The target was a TfoX/Sxy family protein from Alphaproteobacteria. Its modelled binding site spanned several strands and neighbouring loops, together with a lysine-rich stretch near the C-terminus.

Target sequence: MSKQKEVPEHVARLRLIAAAKDLEEKRMFGGHSFYRNGNMVCCASKTGMMARVGKEAEAEALKHPHALPFDRTGRRMGGMVDIALEGIKRDDDLLMWVERALAFVSTLPPKEPKKKKDKVA

The binder was a nanobody of 119 residues, starting from this sequence: EVQLVESGGGLVQPGGSLRLSCAASGFTFSEDLMSWVRQAPGKGLEWVAYIGLHGSYIDYVDSVKGRFTISRDNAKKSLYLQMNSLRAEDTAVYYCAKIDMEQWEIDYRGQGTLVTVSS

The predicted pose of the binder on its target:
């Protein structure tokens, strides 16, 4: 059956942006993660998206509607924000979050890719 | 040196239970997101569950929800997977994994423990 190949609508939209910005997609932990030079830019999940905006930009980013501090580990990850689906339903908003995250991530040194044997579906 | 050592695998009948353990060393266990992943014969790695730093913020792959329970004991530097109502499709090598929270990917994993569910 091919039902497991369907993606949520926001993932499909994010893929178009990622293609235009030449980001690499990986499937990790039930989500769709997008990378620049081995550094994660953003990750889409069933309920929204997390974006790596950096510590200096975080406070301003959190002023946006539907943006919350990222806490998927039991510790707030500085420089990471979690955006609910409502906050990315408009393409302009989705693009804004990707561009904010990419602006920060592009300041980071390249990171070595993970080994193929450790890729997780 | 990071080390993760899984144990508790074995042969079990369908409907049975098994408890996996993972002993961790070489890093500050209480500060890392931990996960179980598995690899069935001839297949790639599949994510099973992850657990946040203090035993909250837990998620599972849909196929094991209600049957498997992930837990951790930070004082003992140990990760656990209680597996109930086991099915033949749960047969796999199970790996304990330390997750890179910034990159959202496996950082290190152990050598695994084999679980075989068979009549």
């Amino acid at each position: 059956m091919s039902k497991q190949k369907e993606v949520p609508e926001h993932v499909a939209r994010l893929r178009l942006i990622a293609a235009a910005k030449d980001l690499e997609e990986k499937r990790m932990f039930g989500g769709h993660s997008f990378y620049r030079n081995g550094n994660m830019v953003c990750c889409a999940s069933k309920t929204g998206m997390m974006a790596r905006v950096g510590k200096e930009a975080e406070a301003e980013a959190l002023k946006h509607p539907h943006a919350l501090p990222f806490d998927r580990t039991g510790r707030r990850m500085g420089g990471m924000v979690d955006i609910a689906l409502e906050g990315i339903k408009r393409d302009d908003d989705l693009l804004m979050w990707v561009e904010r995250a990419l602006a920060f991530v592009s300041t980071l040194p390249p990171k070595e890719p993970k080994k193929k044997k450790d890729k997780v579906a | 040196e990071v080390q993760l050592v899984e144990s508790g695998g074995g042969l079990v009948q369908p409907g049975g239970s098994l408890r996996l353990s993972c002993a961790a060393s070489g890093f500050t266990f209480s500060e890392d997101l931990m996960s179980w992943v598995r690899q069935a014969p001839g297949k790639g790695l599949e994510w099973v569950a992850y657990i946040g730093l203090h035993g909250s913020y837990i998620d599972y792959v849909d196929s094991v929800k209600g049957r498997f329970t992930i837990s951790r004991d930070n004082a003992k530097k140990s990760l656990y997977l209680q597996m109930n109502s086991l099915r033949a499709e749960d047969t796999a090598v199970y790996y304990c994994a330390k997750i890179d929270m910034e990159q959202w990917e496996i950082d290190y994993r152990g050598q695994g423990t084999l679980v075989t569910v068979s009549s």

All structures and changes in binding described here were computed, not measured. Numbering runs sequentially along each chain and follows no antibody scheme. Each mutant was made from, and compared with, the best design up to that point, called the template.

Introducing Glu102→Trp into the binder's CDR3 increased its predicted affinity. The glutamate had formed a salt bridge with target Arg52. Tryptophan lay against that arginine and also reached target Met77 and Met80, suggesting that covering this largely nonpolar patch was worth more than the charge pair. This mutant became the template.

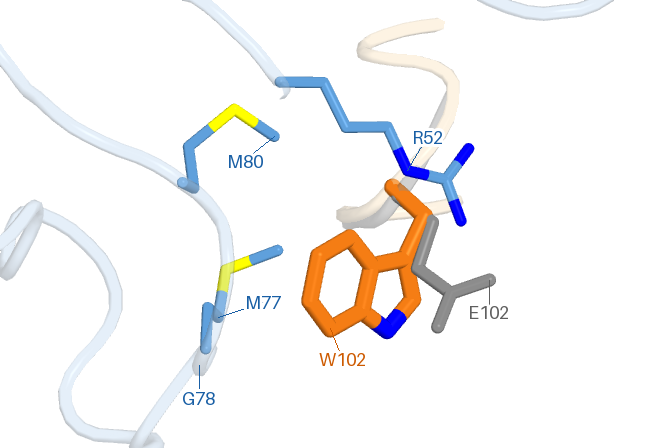
Glu102→Trp, with the old side chain in gray, the new one in orange, and target Arg52, Met77 and Met80 in blue. In every panel, a dashed line is a polar contact in that particular model; a bond that most other predictions lack is treated as absent in the text.

The model suggested that Ile99→Trp, also in CDR3, left affinity lower than before. Both side chains touched target Phe29, so the larger ring found no new partner and may have been harder to accommodate.

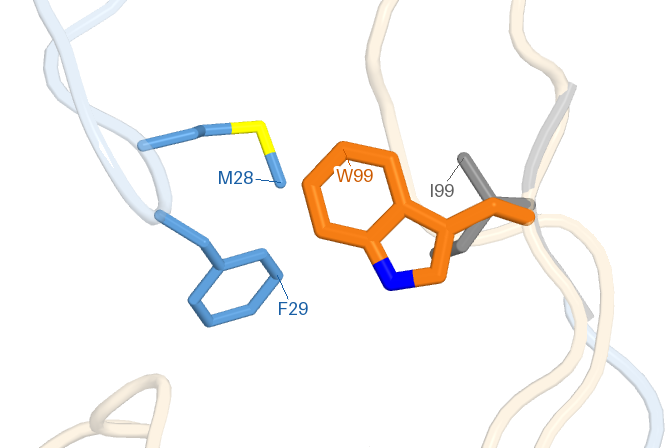
Ile99→Trp beside target Met28 and Phe29.

With Gln103→Glu in CDR3, the binder was predicted to bind more loosely. Glutamine had hydrogen-bonded to target Tyr35, Asn39 and the Met40 backbone. Glutamate gained salt bridges to target Arg52 and Lys111 but lost the Asn39 bond, while binder Trp104 lost contact with target Met40 and Met50. The new charge pairs apparently did not repay those losses.

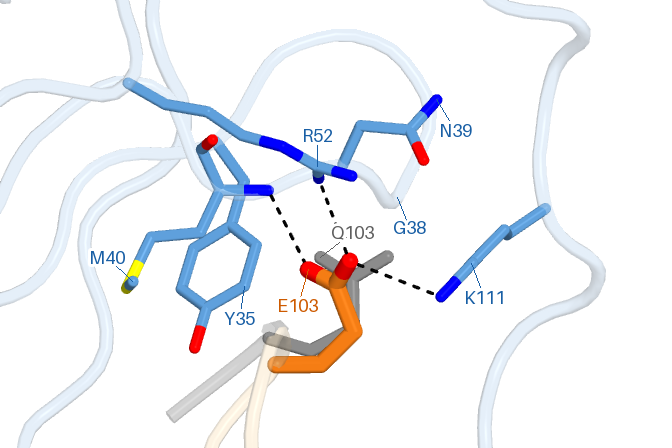
Gln103→Glu among target Tyr35, Asn39, Met40, Arg52 and Lys111.

For Gln103→Tyr, the prediction was a steep decline in affinity from the template. The tyrosine could not be placed reliably, so its contacts were unknown. A bulky ring plausibly could not fit where glutamine had made its hydrogen bonds.

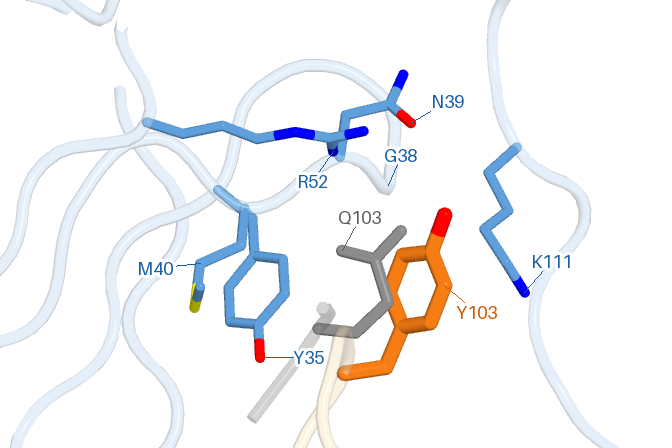
Gln103→Tyr with target Tyr35, Asn39, Met40 and Lys111.

According to the structural model, Leu53→Asn in CDR2 decreased binding. The backbone hydrogen bond with target Thr73 survived, but leucine's packing against target Thr73 and Arg75 did not. A polar amide seemed a poor substitute for a hydrocarbon against this loop.

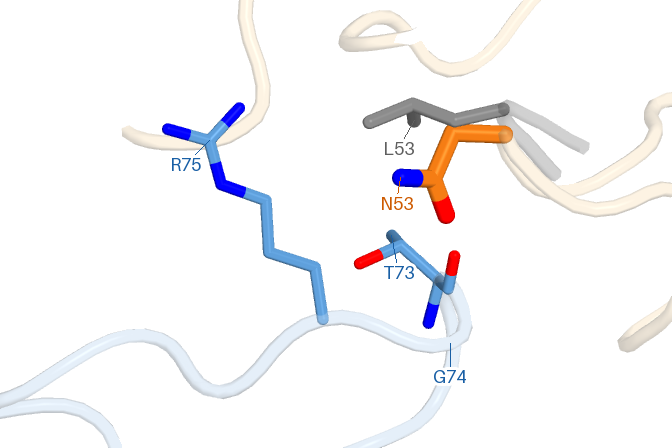
Leu53→Asn beside target Thr73, Gly74 and Arg75.

Introducing Tyr50→Thr into CDR2 left predicted affinity essentially unchanged. Tyrosine had rested against target Phe29, which threonine only grazed. New contacts between binder His54 and target Gly74 may have offset this and other losses. The template kept Tyr50.

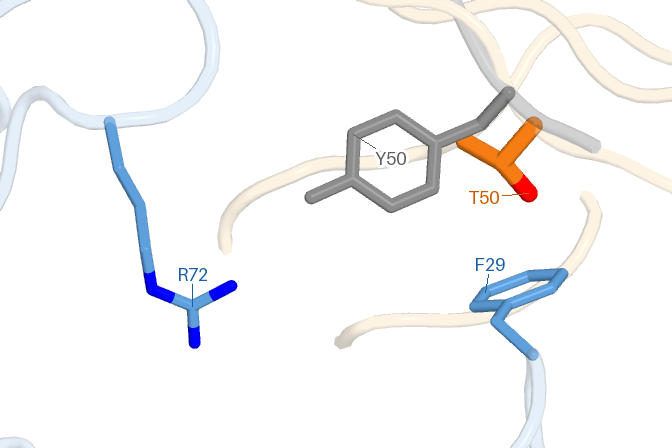
Tyr50→Thr near target Phe29 and Arg72.

The model put affinity lower after Trp102→Phe. Phenylalanine met the same target residues, Arg52, Met77 and Met80, but its smaller ring probably covered them less fully. Elsewhere, binder Ser35 lost contact with target Phe29, and binder Tyr57 no longer packed against target Asp71.

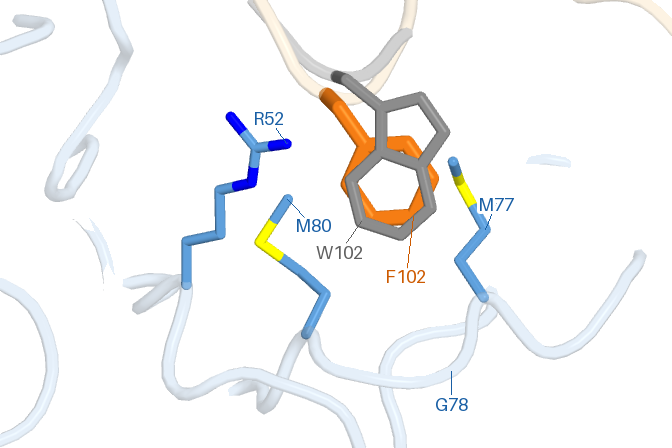
Trp102→Phe with target Arg52, Met77 and Met80.

Once Glu105→Leu was made in CDR3, the binder was expected to bind more tightly. A salt bridge with target Lys26 gave way to packing against target Lys26 and Tyr35. Lysine has a long hydrocarbon stem, so it can partner a nonpolar side chain as well as an acidic one. Leu105 joined Trp102 in the template.

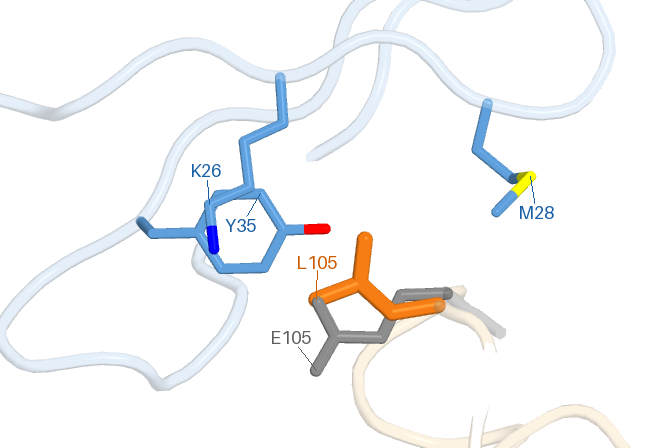
Glu105→Leu beside target Lys26, Met28 and Tyr35.

Trp104→Ile in CDR3 brought a large decline in computed affinity. Tryptophan had touched target Met28, Phe29, Met40, Met50, Phe70 and Thr73, whereas isoleucine reached only Phe29 and Met40. Binder Tyr57 also lost much of its packing. This hydrophobic pocket appeared to need a side chain large enough to span it.

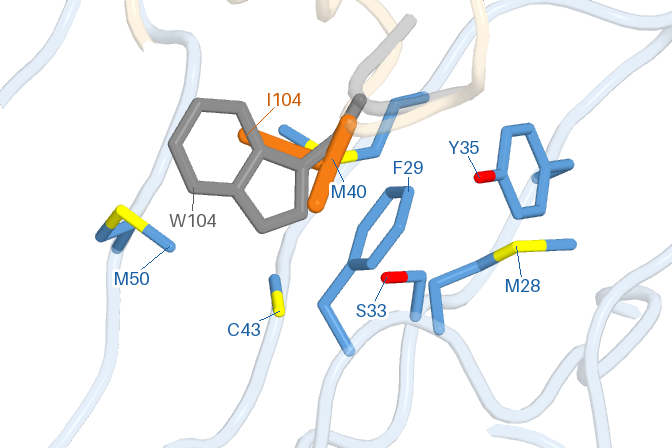
Trp104→Ile among target Met28, Phe29, Met40 and Met50.

In the structural model, Tyr57→His in CDR2 increased binding. Both rings hydrogen-bonded to target Asp71 and lay along the target loop from Asp71 to Gly74, so the contacts did not explain the gain. His57 was carried forward in the template.

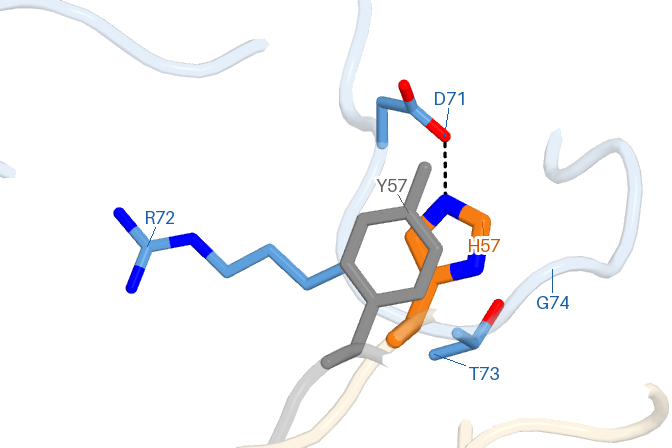
Tyr57→His along target Asp71, Arg72, Thr73 and Gly74.

Introducing His57→Ser decreased predicted affinity. Serine made a hydrogen bond to the backbone of target Gly74, but gave up the bond to target Asp71 and the packing along the loop. It was probably too small to do the work of either ring.

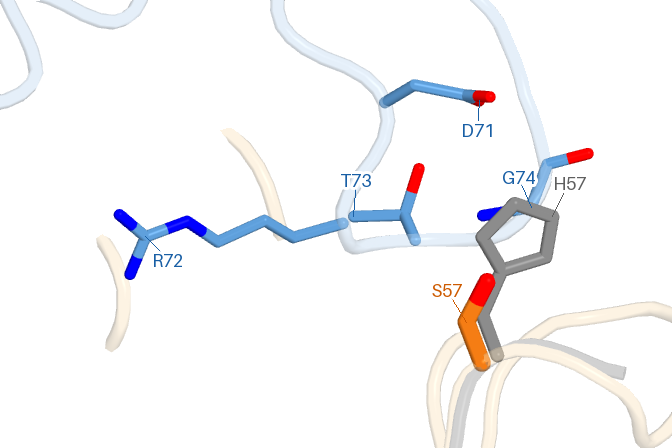
His57→Ser along target Asp71, Arg72, Thr73 and Gly74.

The model suggested that the reversal Leu105→Glu left affinity about where it was. The salt bridge with target Lys26 returned in place of leucine's packing, and binder Asp107 gained a backbone hydrogen bond to target Lys114. That bond may have compensated, or leucine's earlier advantage may have depended on its surroundings, which now included binder His57. The template retained Leu105.

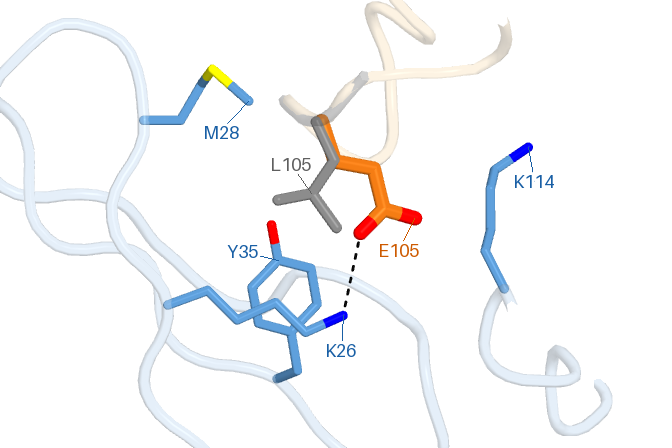
Leu105→Glu with target Lys26, Tyr35 and Lys114.

With His54→Leu in CDR2, the binder was predicted to bind much as before. Histidine had only brushed target Gly74, and leucine made no lasting contact, so little seemed at stake here. The mutation was not kept.

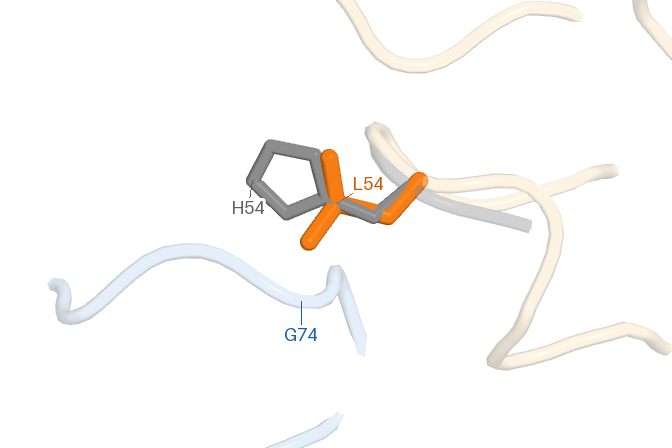
His54→Leu near target Gly74.

Glu31→Gln in CDR1 showed no real departure from the template's computed affinity. Both residues hydrogen-bonded to target Arg75 through their own backbone, which would explain why the side chain's charge mattered little. The binder kept Glu31.

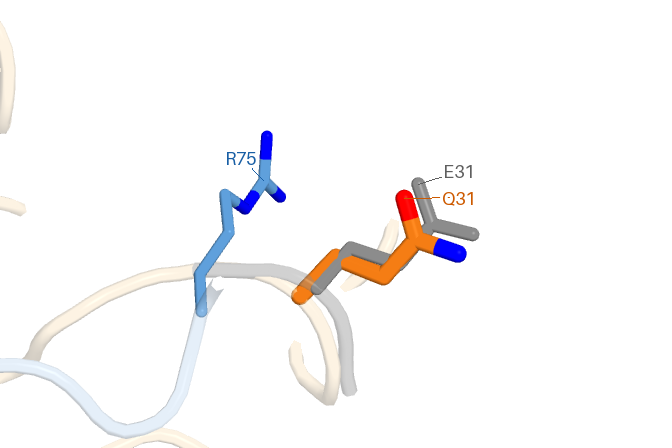
Glu31→Gln beside target Arg75.

According to the model, Tyr50→Leu decreased binding. Leucine still touched target Phe29, but binder Leu33 and Ser35 lost their contacts with target Thr73 and Phe29, respectively, and binder His57 lost its hydrogen bond to target Asp71. Since the smaller threonine had been tolerated in an earlier template, these uncompensated losses were a likelier cause than removal of the ring alone.

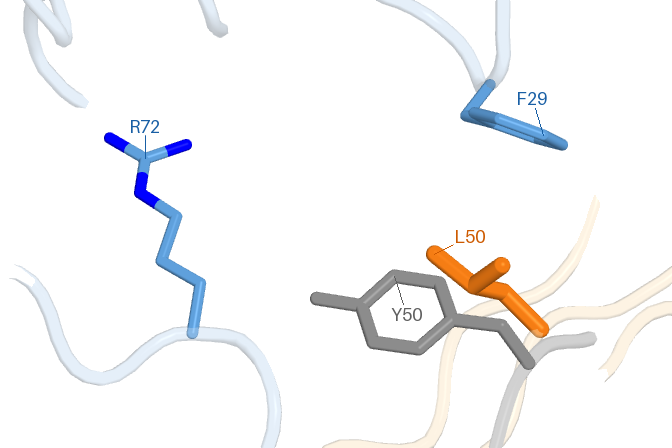
Tyr50→Leu near target Phe29 and Arg72.

Introducing Gln103→Glu again, now alongside binder His57 and Leu105, sharply decreased predicted affinity. As before, salt bridges formed with target Arg52 and Lys111, the hydrogen bond to target Asn39 vanished, and binder Trp104 lost target Met40 and Met50. The recurrence suggested that a charge here unsettled the neighbouring tryptophan.

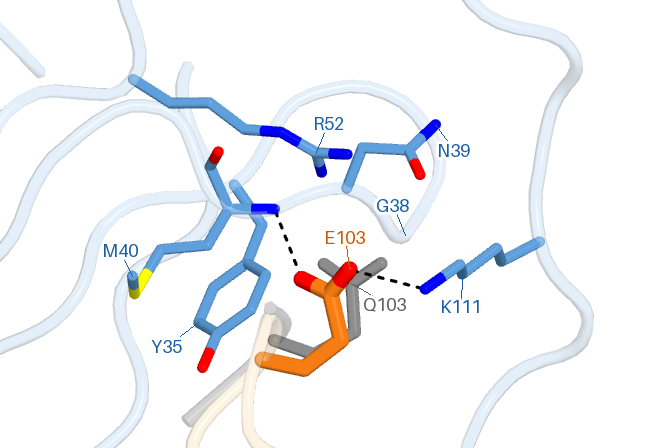
Gln103→Glu with target Asn39, Met40, Arg52 and Lys111.

The model left affinity far lower after Asp100→Tyr in CDR3. Aspartate had formed a salt bridge with target Lys111, and no trustworthy placement emerged for tyrosine. Lost charge, added bulk or both could have been responsible.

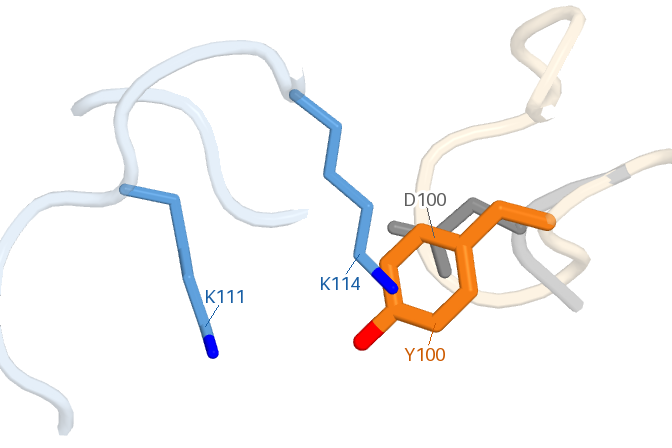
Asp100→Tyr beside target Lys111 and Lys114.

With Trp102→Tyr, the binder was expected to bind more loosely. Tyrosine kept the contacts with target Arg52, Met77 and Met80 and added packing and a hydrogen bond at the backbone of target Gly78. Binder His57, meanwhile, stopped packing against target Asp71 and shifted its hydrogen bond to that residue's backbone. As with phenylalanine, a single ring seemed to serve less well than tryptophan's fused pair.

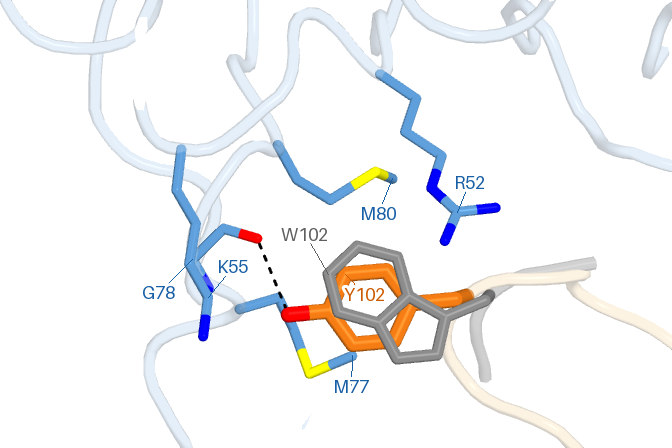
Trp102→Tyr with target Arg52, Met77, Gly78 and Met80.

The best design overall carried Tyr57→His, Glu102→Trp and Glu105→Leu. Its predicted binding was far better than that of the starting sequence, and its interface was modelled with moderate confidence.

Final sequence: EVQLVESGGGLVQPGGSLRLSCAASGFTFSEDLMSWVRQAPGKGLEWVAYIGLHGSHIDYVDSVKGRFTISRDNAKKSLYLQMNSLRAEDTAVYYCAKIDMWQWLIDYRGQGTLVTVSS

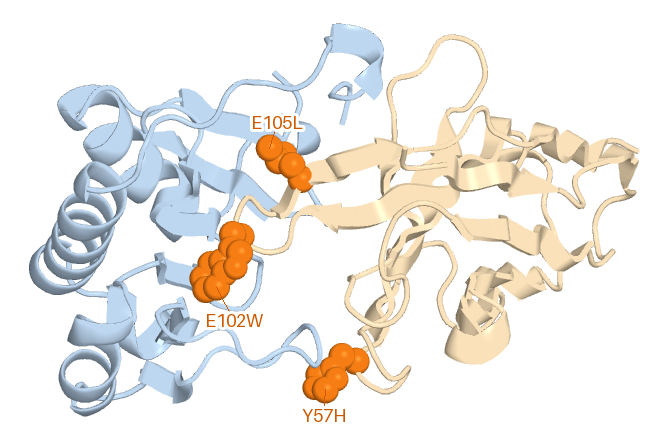
The whole final complex, with the target in pale blue, the binder in pale orange, and side chains that differ from the start as orange spheres.

Taken together, the predictions favoured an interface carried mainly by the binder's CDR3. They preferred aspartate at position 100, facing target Lys111, and tryptophan at 102, over target Arg52, Met77 and Met80. Position 103 did best as a neutral, hydrogen-bonding glutamine, and 104 as a tryptophan among the target's methionines and phenylalanines. CDR2 supported this core along the target loop from Asp71 to Arg75, with a nonpolar leucine at 53 and a ring, preferably histidine, at 57. Leucine at binder position 105 matched or bettered glutamate, while positions 31 and 54 tolerated the mutations tried.

The binder changes that the predictions disfavoured were large aromatics at 99, 100 or 103, a negative charge at 103, smaller side chains at 102 or 104, asparagine at 53, serine at 57 and leucine at 50. An added salt bridge or hydrogen bond was generally a poor trade when it cost packing nearby.